# Tuning a nanobody against a Bacillaceae group-specific protein

A tryptophan on one helix marks this binding site on a group-specific protein from Bacillaceae. The binder is a nanobody, numbered sequentially along its chain. Every structure and binding effect here comes from computation, not from laboratory measurement.

Target sequence: MRFDEQPVTVDENVNVFAAIPEDGTVIGTATQEELQMAQELECRHLAHMRLMDSNIQIQGASYKELLQEYLEFETKSAEFWKAIYKRLDVPWEWILRIDLAHGYIYVINPFDDEVID

Starting binder: QVQLVESGGGLVQAGGSLRLSCAASRRIDSFPAMAWFRQAPGKEREFVAKINLDDGSTTYGDSVKGRFTISRDKGKNTVYLQMDSLKPEDTAVYYCAAFEMLYYSSYTGAKIYWGQGTQVTVSS

The predicted pose of the binder on its target:
């Protein structure tokens, strides 16, 4: 799976979520605070990815600190998204994305025939 | 890899009860949610019930609301579906599902693990 792709597991026998909107359907708008948090989390995520791609040799103690920071990022991302799902009353099955430029929150439908890389 | 094993299906008369079990090979509190689905011959797979494993909140499909109860036992690593007041229309293969949600900065993702299914047959 490429880093810029959303992880989706698809079983041909299992399009059981017929209520998933068409790919790209906007279902809400991020609040100003949500958009700022998403942008902050994106910066942290990109920083971690750049460190993992670097040729810098990481010492054992520094590696543990880096791992702890990444786990904090994952925890904050989960808390952030869980709040959005609750605020918008969105089924937990839906895959969401925020347009960081405009704040639109929209659905990714992996079963939609018009979904192209 | 996660394995889900359903059990407790069988033949029952209308108005009767059954309890389905779903044992997971990984701790169930590592999933945000688990659910039951069912599929009757010639029909699409239908949502039956789900449980949020953080707070225990539950959601039901309209056709089973008030008759079925989803629950959990973290100690046995198992999710249950108590099915009461069974009708012939409840006849189906019942599937357990576990959902692994992935949360990133600007997007989310999902992975779904399915069990093999257990047959429930309700006779009149």
């Amino acid at each position: 799976m490429r880093f810029d792709e959303q992880p989706v597991t698809v079983d041909e026998n299992v399009n059981v979520f017929a209520a998933i909107p068409e790919d790209g359907t906007v279902i809400g708008t991020a609040t100003q605070e949500e958009l700022q948090m998403a942008q902050e989390l994106e910066c942290r995520h990109l920083a971690h990815m750049r460190l993992m791609d670097s040729n810098i040799q990481i010492q054992g103690a520094s590696y543990k600190e880096l791992l702890q920071e990444y786990l904090e990022f994952e925890t904050k991302s989960a808390e952030f998204w869980k709040a959005i799902y609750k605020r918008l009353d969105v089924p937990w099955e839906w895959i969401l994305r925020i347009d960081l430029a405009h704040g639109y929150i929209y659905v990714i439908n992996p079963f939609d025939d018009e979904v192209i890389d | 890899q996660v394995q889900l094993v359903e059990s407790g299906g069988g033949l029952v008369q209308a108005g009767g009860s059954l309890r389905l079990s779903c044992a997971a090979s990984r701790r169930i509190d590592s999933f945000p949610a688990m659910a039951w689905f069912r599929q009757a011959p010639g029909k699409e797979r239908e949502f039956v019930a789900k449980i949020n494993l953080d707070d225990g909140s539950t959601t039901y499909g309209d056709s089973v609301k008030g008759r079925f109860t989803i629950s959990r036992d973290k100690g046995k690593n198992t999710v249950y579906l108590q099915m009461d007041s069974l009708k012939p229309e409840d006849t189906a293969v019942y599937y357990c599902a576990a959902f692994e949600m992935l949360y990133y900065s600007s997007y989310t993702g999902a992975k779904i693990y399915w069990g093999q299914g257990t047959q429930v047959t309700v006779s009149s």

That tryptophan is the target's Trp81, and the binder's CDR3 loop lies against it. Each step mutates the binder's parent sequence, the best design so far, and is judged against it.

## Step 1

In CDR3, Tyr104 touches target His45 and bonds to Trp81 through its backbone. Thr108 meets target Trp81 and hydrogen-bonds to Tyr85 and Leu96, while Gly109 grazes Ile95. Would Tyr104→Arg, Thr108→Gln and Gly109→Ala make predicted binding worse or better?

Result: Worse. The variant has no reliable pose. Longer side chains may disturb the loop's fit, but no single mutation can be blamed.

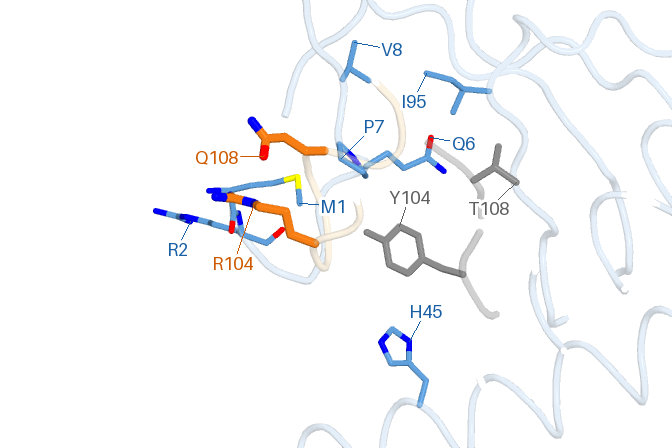
Thr108→Gln and Tyr104→Arg laid onto the earlier pose near target His45 and Ile95, with old side chains gray, new ones orange and target residues blue. Dashes in these pictures mark polar contacts in a single prediction; the description keeps to bonds found in a majority of the models.

## Step 2

CDR3's Tyr103 lies along the target helix bearing Ser77, Ala78, Trp81 and Lys82. Would Tyr103→Asn be considered affinity-maturing?

Result: No, it erodes predicted affinity, and the pose becomes uncertain. A short, polar asparagine probably cannot cover the surface that the ring does.

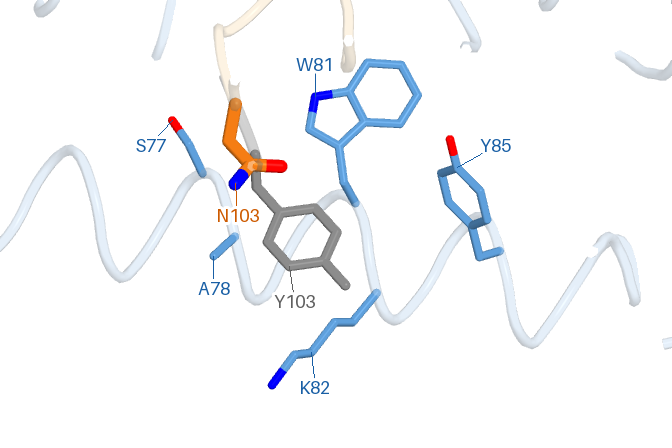
Tyr103→Asn beside target Ala78, Trp81 and Lys82.

## Step 3

Phe99, at the base of CDR3, contacts target Phe17 and Trp92. Up, down or flat: binding after Phe99→Pro?

Result: Up, in the prediction, and Pro99 enters the parent sequence. Proline keeps both aromatic partners. Binder Ala35 now touches target Phe17, and binder Lys50 hydrogen-bonds to that residue's backbone. The compact, rigid ring may let these neighbors settle closer.

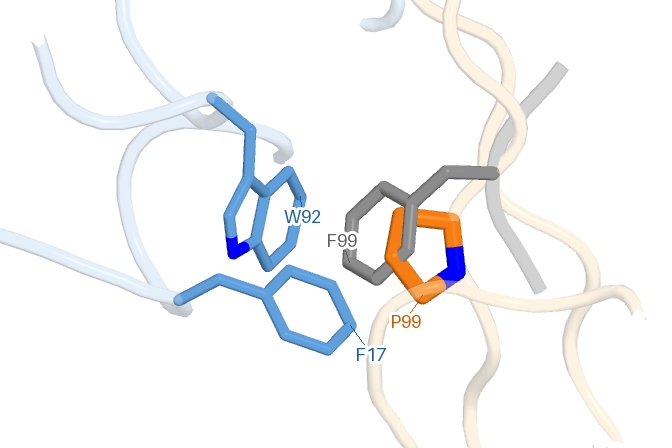
Phe99→Pro with target Phe17 and Trp92.

## Step 4

CDR3's Ser105 sits against target Leu41 and Glu42, hydrogen-bonding to Glu42 and, through its backbone, to Trp81. Does Ser105→Ala render the binder less effective?

Result: No; it is predicted to be about equally effective, so the parent sequence stays. Alanine loses the Glu42 hydrogen bond but keeps the other contacts, suggesting that the hydroxyl adds little.

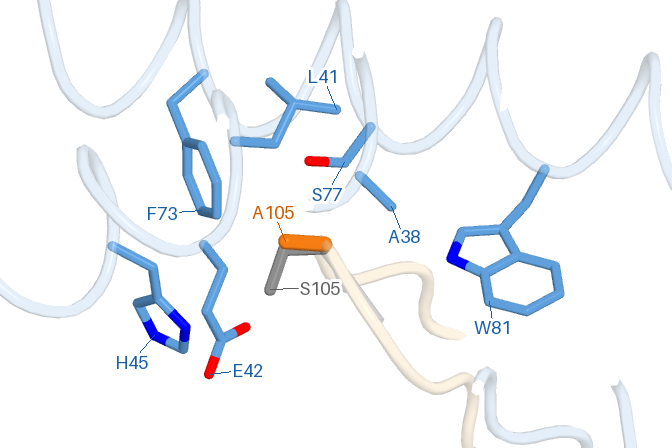
Ser105→Ala near target Leu41, Glu42 and Trp81.

## Step 5

Tyr104 rests on target His45, with its backbone bonded to Trp81. Say whether Tyr104→Val hurts or helps binding.

Result: It hurts predicted binding badly, and no dependable pose emerges. Valine could in principle make the same backbone bond, so the tyrosine ring probably contributes through packing or by shaping the loop.

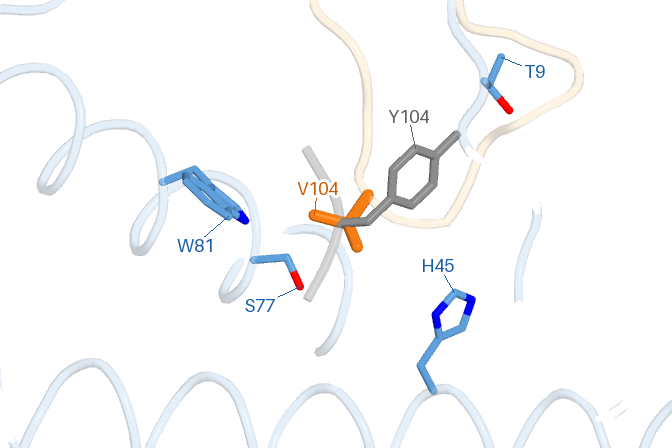
Tyr104→Val laid onto the earlier pose near target His45 and Trp81.

## Step 6

Pro32 in CDR1 touches target Trp92, and Tyr103 covers target Ala78, Trp81 and Lys82. Say whether Pro32→Ile with Tyr103→Ser raises binding.

Result: It doesn't; predicted binding falls steeply and the binder cannot be placed with confidence. Losing the Tyr103 ring is a likely cause, given step 2, though Ile32 may add to the damage.

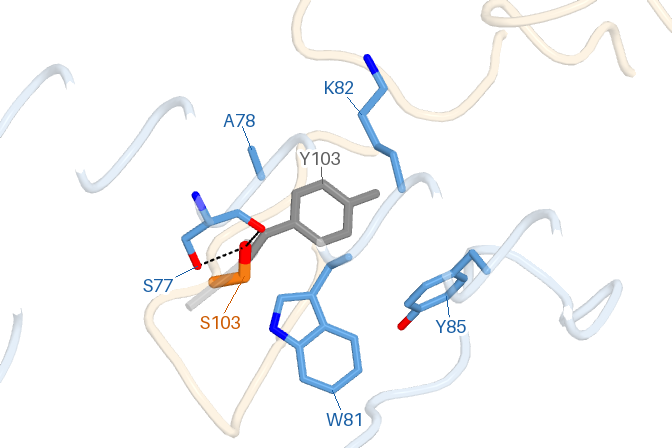
Tyr103→Ser beside target Ala78, Trp81 and Lys82.

## Step 7

Pro99 contacts target Phe17 and Trp92. Hypothetically, would Pro99→Tyr make binding worse or better?

Result: Neither, by the prediction, so proline stays. Tyrosine keeps both contacts and hydrogen-bonds to the backbone of target Glu93. Binder Phe37 gains contact with target Phe17, and binder Tyr103 with target Ser77. Size alone therefore cannot explain step 3; the hydrogen bond may give tyrosine an advantage that phenylalanine lacks.

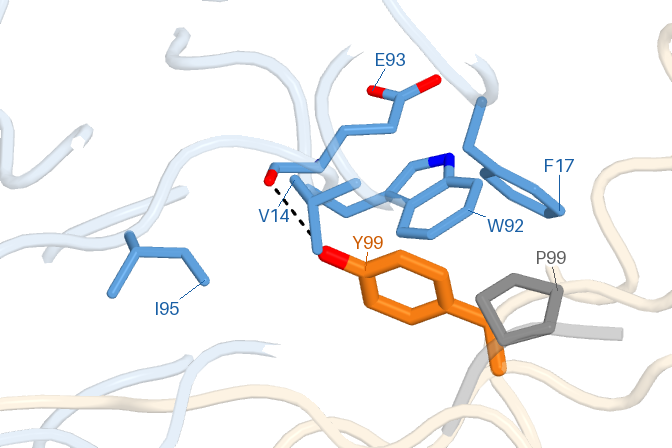
Pro99→Tyr among target Phe17, Trp92 and Glu93.

## Step 8

Tyr104 meets target His45 and Trp81, while CDR3's Ala110 makes backbone hydrogen bonds with target Thr9 and Asp11. Would Tyr104→Ser with Ala110→Gly count as affinity-maturing?

Result: No, predicted affinity erodes sharply, leaving no trustworthy pose. As in step 5, removing the Tyr104 ring may be enough, although glycine could also loosen the loop.

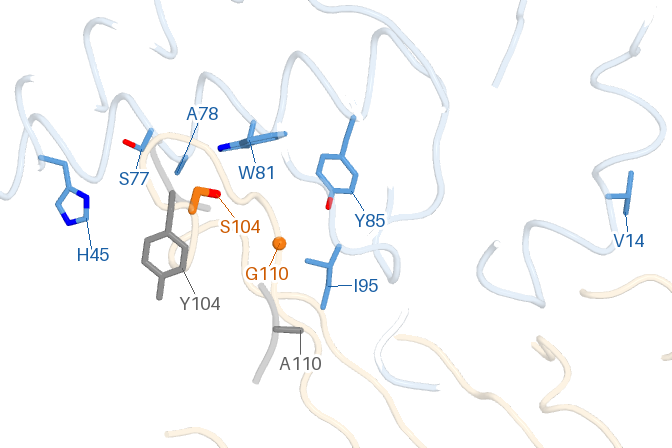
Tyr104→Ser and Ala110→Gly near target His45, Trp81 and Ile95.

## Step 9

Ser105 lies by target Leu41, Glu42 and Trp81, and CDR3's Tyr107 touches target Gln6, Val8 and Arg97. Up, down or flat: binding after Ser105→His and Tyr107→Met?

Result: Far down in the prediction, with the pose unresolved. Histidine may crowd the space between the target helices, or methionine may poorly replace a flat ring against Arg97.

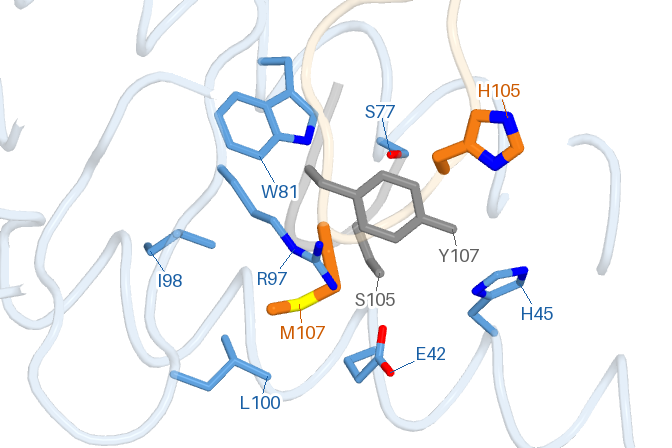
Tyr107→Met and Ser105→His near target Glu42, Trp81 and Arg97.

## Step 10

Between Ser105, by target Leu41 and Glu42, and Tyr107, on target Arg97, lies Ser106. It hydrogen-bonds to target Glu42, pairs backbones with Ile98 and touches Leu100. Do Ser105→Ala, Ser106→Gly and Tyr107→Phe render the binder less effective?

Result: Yes, it is predicted to be much less effective, with no credible pose. Ala105 alone is neutral, so suspicion falls on the other mutations or the combination. Glycine could slacken the pairing with the target strand, and both serine bonds to Glu42 would be gone.

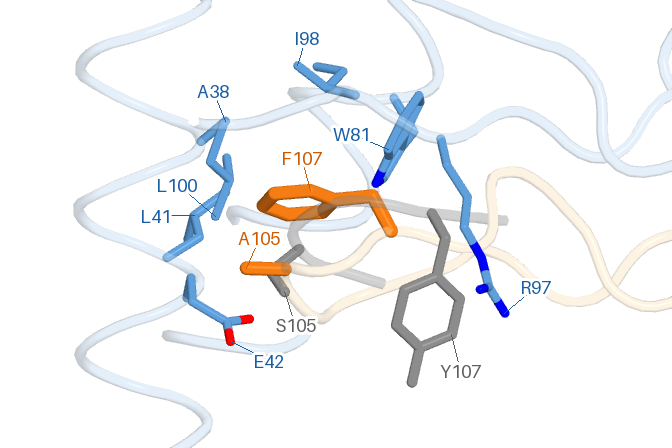
Tyr107→Phe and Ser105→Ala near target Leu41, Glu42 and Arg97.

## Step 11

CDR1's Ala33 touches target Trp92, CDR3's Met101 meets target Trp92 and Glu93, and Ser105 faces target Leu41 and Glu42. Say whether Ala33→Val, Met101→Leu and Ser105→Ile hurt or help.

Result: They hurt heavily in the prediction, and the binder finds no clear placement. Each introduces a branched side chain that might fit poorly, but their effects cannot be separated.

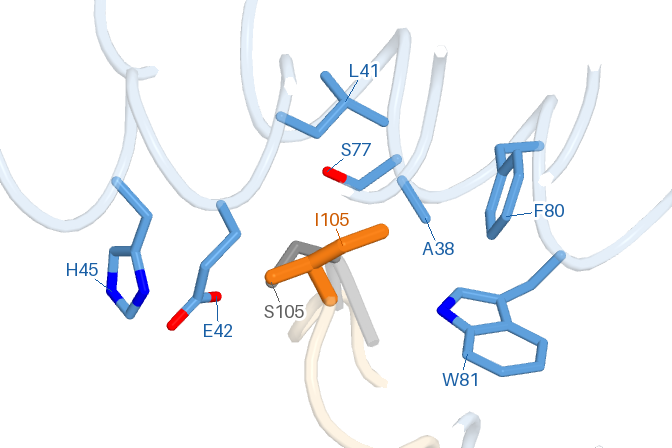
Ser105→Ile among target Leu41, Glu42 and Trp81.

## Step 12

Pro99 contacts target Phe17 and Trp92, and Ser105 contacts target Leu41, Glu42 and Trp81. Say whether Pro99→Val with Ser105→Val raises binding.

Result: It doesn't; it greatly lowers predicted binding and leaves the pose in doubt. Position 99 accepts quite different rings, so crowding at 105 is a plausible cause, though neither valine is tested alone.

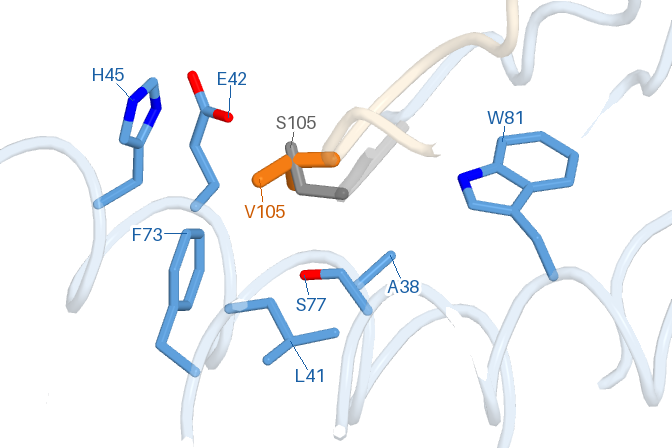
Ser105→Val among target Leu41, Glu42 and Trp81.

## Step 13

Ala35 in CDR1 touches target Phe17, and Ser105 bonds to target Glu42 and Trp81 beside Leu41. Would Ala35→Gly with Ser105→Ala make binding worse or better?

Result: Better, as modelled, and both mutations join the parent sequence. Gly35 only brushes target Phe17, which now meets binder Ala97. Ala105 stays against Leu41 and Glu42 without serine's hydrogen bonds, and binder Ala110 loses its backbone bond to target Thr9.

Since Ala105 alone is neutral, the gain probably comes from Gly35 or the pairing. Removing a methyl group may let Phe17 sit deeper.

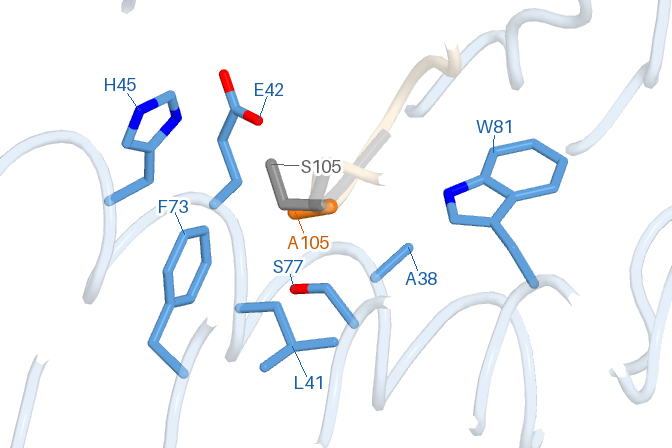
Ser105→Ala beside target Leu41, Glu42 and Phe73.

## Step 14

CDR2's Asn52 grazes target Trp92, Tyr107 lies on target Arg97, and Ala110 only skims target Asp11, Val14 and Ile95. Would Asn52→Glu, Tyr107→Phe and Ala110→Leu be considered affinity-maturing?

Result: Yes, predicted affinity improves, and all three are carried forward. The pose shifts. Glu52 hydrogen-bonds to target Trp92, despite nearing the like-charged Glu93. Phe107 keeps the Arg97 contact, Leu110 nestles against target Trp92 and Ile95, and binder Met101 reaches target Tyr85.

Added nonpolar contact and the new hydrogen bond may both help, but neither is isolated. Because Phe107 is tolerated here, Gly106 becomes the stronger suspect in step 10.

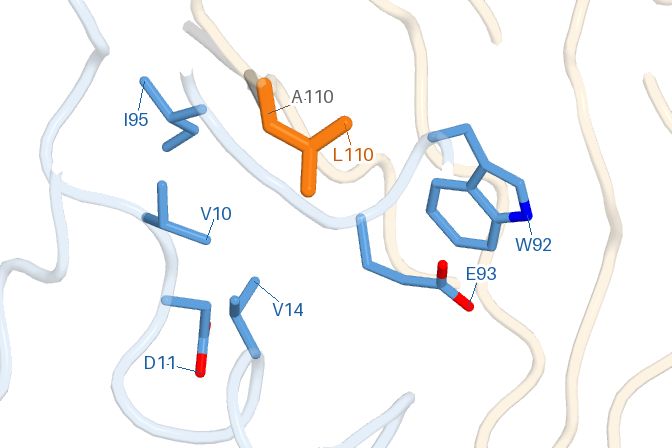
Ala110→Leu near target Val14, Trp92 and Ile95.

## Step 15

Tyr103 covers target Ala78, Trp81 and Lys82. Thr108 sits against target Trp81 and Tyr85, hydrogen-bonding to Tyr85 and the Leu96 backbone. Up, down or flat: binding after Tyr103→Phe and Thr108→Gly?

Result: Steeply down in the prediction, without a convincing pose. Phenylalanine preserves the ring, whereas glycine removes threonine's packing and side-chain hydrogen bonding. Gly108 is thus the likelier cause, though this is an inference.

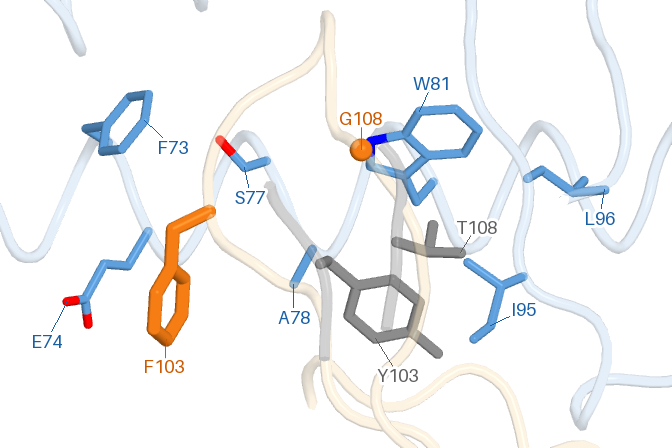
Thr108→Gly and Tyr103→Phe near target Ala78, Trp81 and Leu96.

## Step 16

Ala33 touches target Trp92. Ala105 fits against target Leu41, Glu42 and Phe73, its backbone bonded to Trp81. Do Ala33→Ile and Ala105→Phe render the binder less effective?

Result: Yes, far less effective by the prediction, and no firm pose remains. Both put bulk where a methyl group already reaches the target, so either could clash.

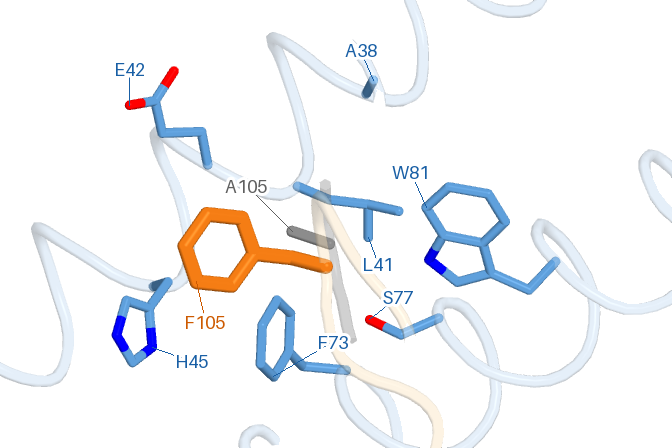
Ala105→Phe among target Leu41, Glu42, Phe73 and Trp81.

## What this target wants from a binder

The best design comes from step 14 and carries Ala35→Gly, Asn52→Glu, Phe99→Pro, Ser105→Ala, Tyr107→Phe and Ala110→Leu. It is predicted to bind far better than the starting nanobody, with a confidently modelled interface.

Final binder: QVQLVESGGGLVQAGGSLRLSCAASRRIDSFPAMGWFRQAPGKEREFVAKIELDDGSTTYGDSVKGRFTISRDKGKNTVYLQMDSLKPEDTAVYYCAAPEMLYYASFTGLKIYWGQGTQVTVSS

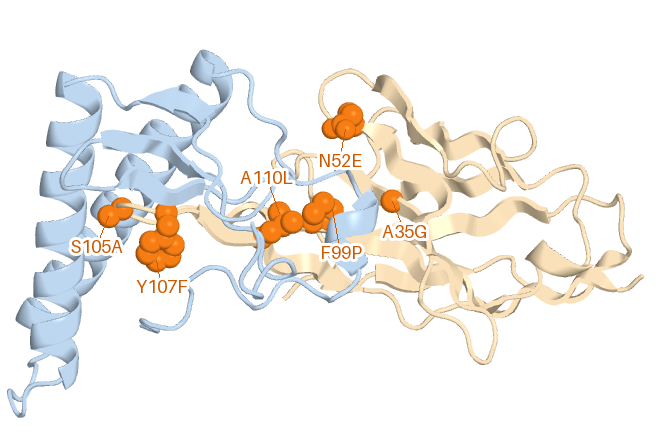
The whole final complex, with the target pale blue, the binder pale orange and side chains that differ from the start as orange spheres.

The predictions favor a CDR3 wrapped around target Trp81, with tyrosines at binder positions 103 and 104. Binder Ser106 and Thr108 pair with the target strand at Ile98 and Leu96 and add hydroxyl bonds to Glu42 and Tyr85. Between them, either tyrosine or phenylalanine can lie on target Arg97. Binder position 105 appears to need a small side chain, serine or alanine.

Around target Phe17 and Trp92, the predictions favor proline or tyrosine at binder position 99, with room left at 33 and 35. Leu110 and Glu52 suit the Trp92 region as part of a joint change.

The clearest things to avoid are asparagine at binder position 103 and valine at 104, each of which lowers predicted binding alone. Larger side chains at 33 or 105 and glycine at 106 or 108 also look unfavorable, although that evidence comes only from combined mutations.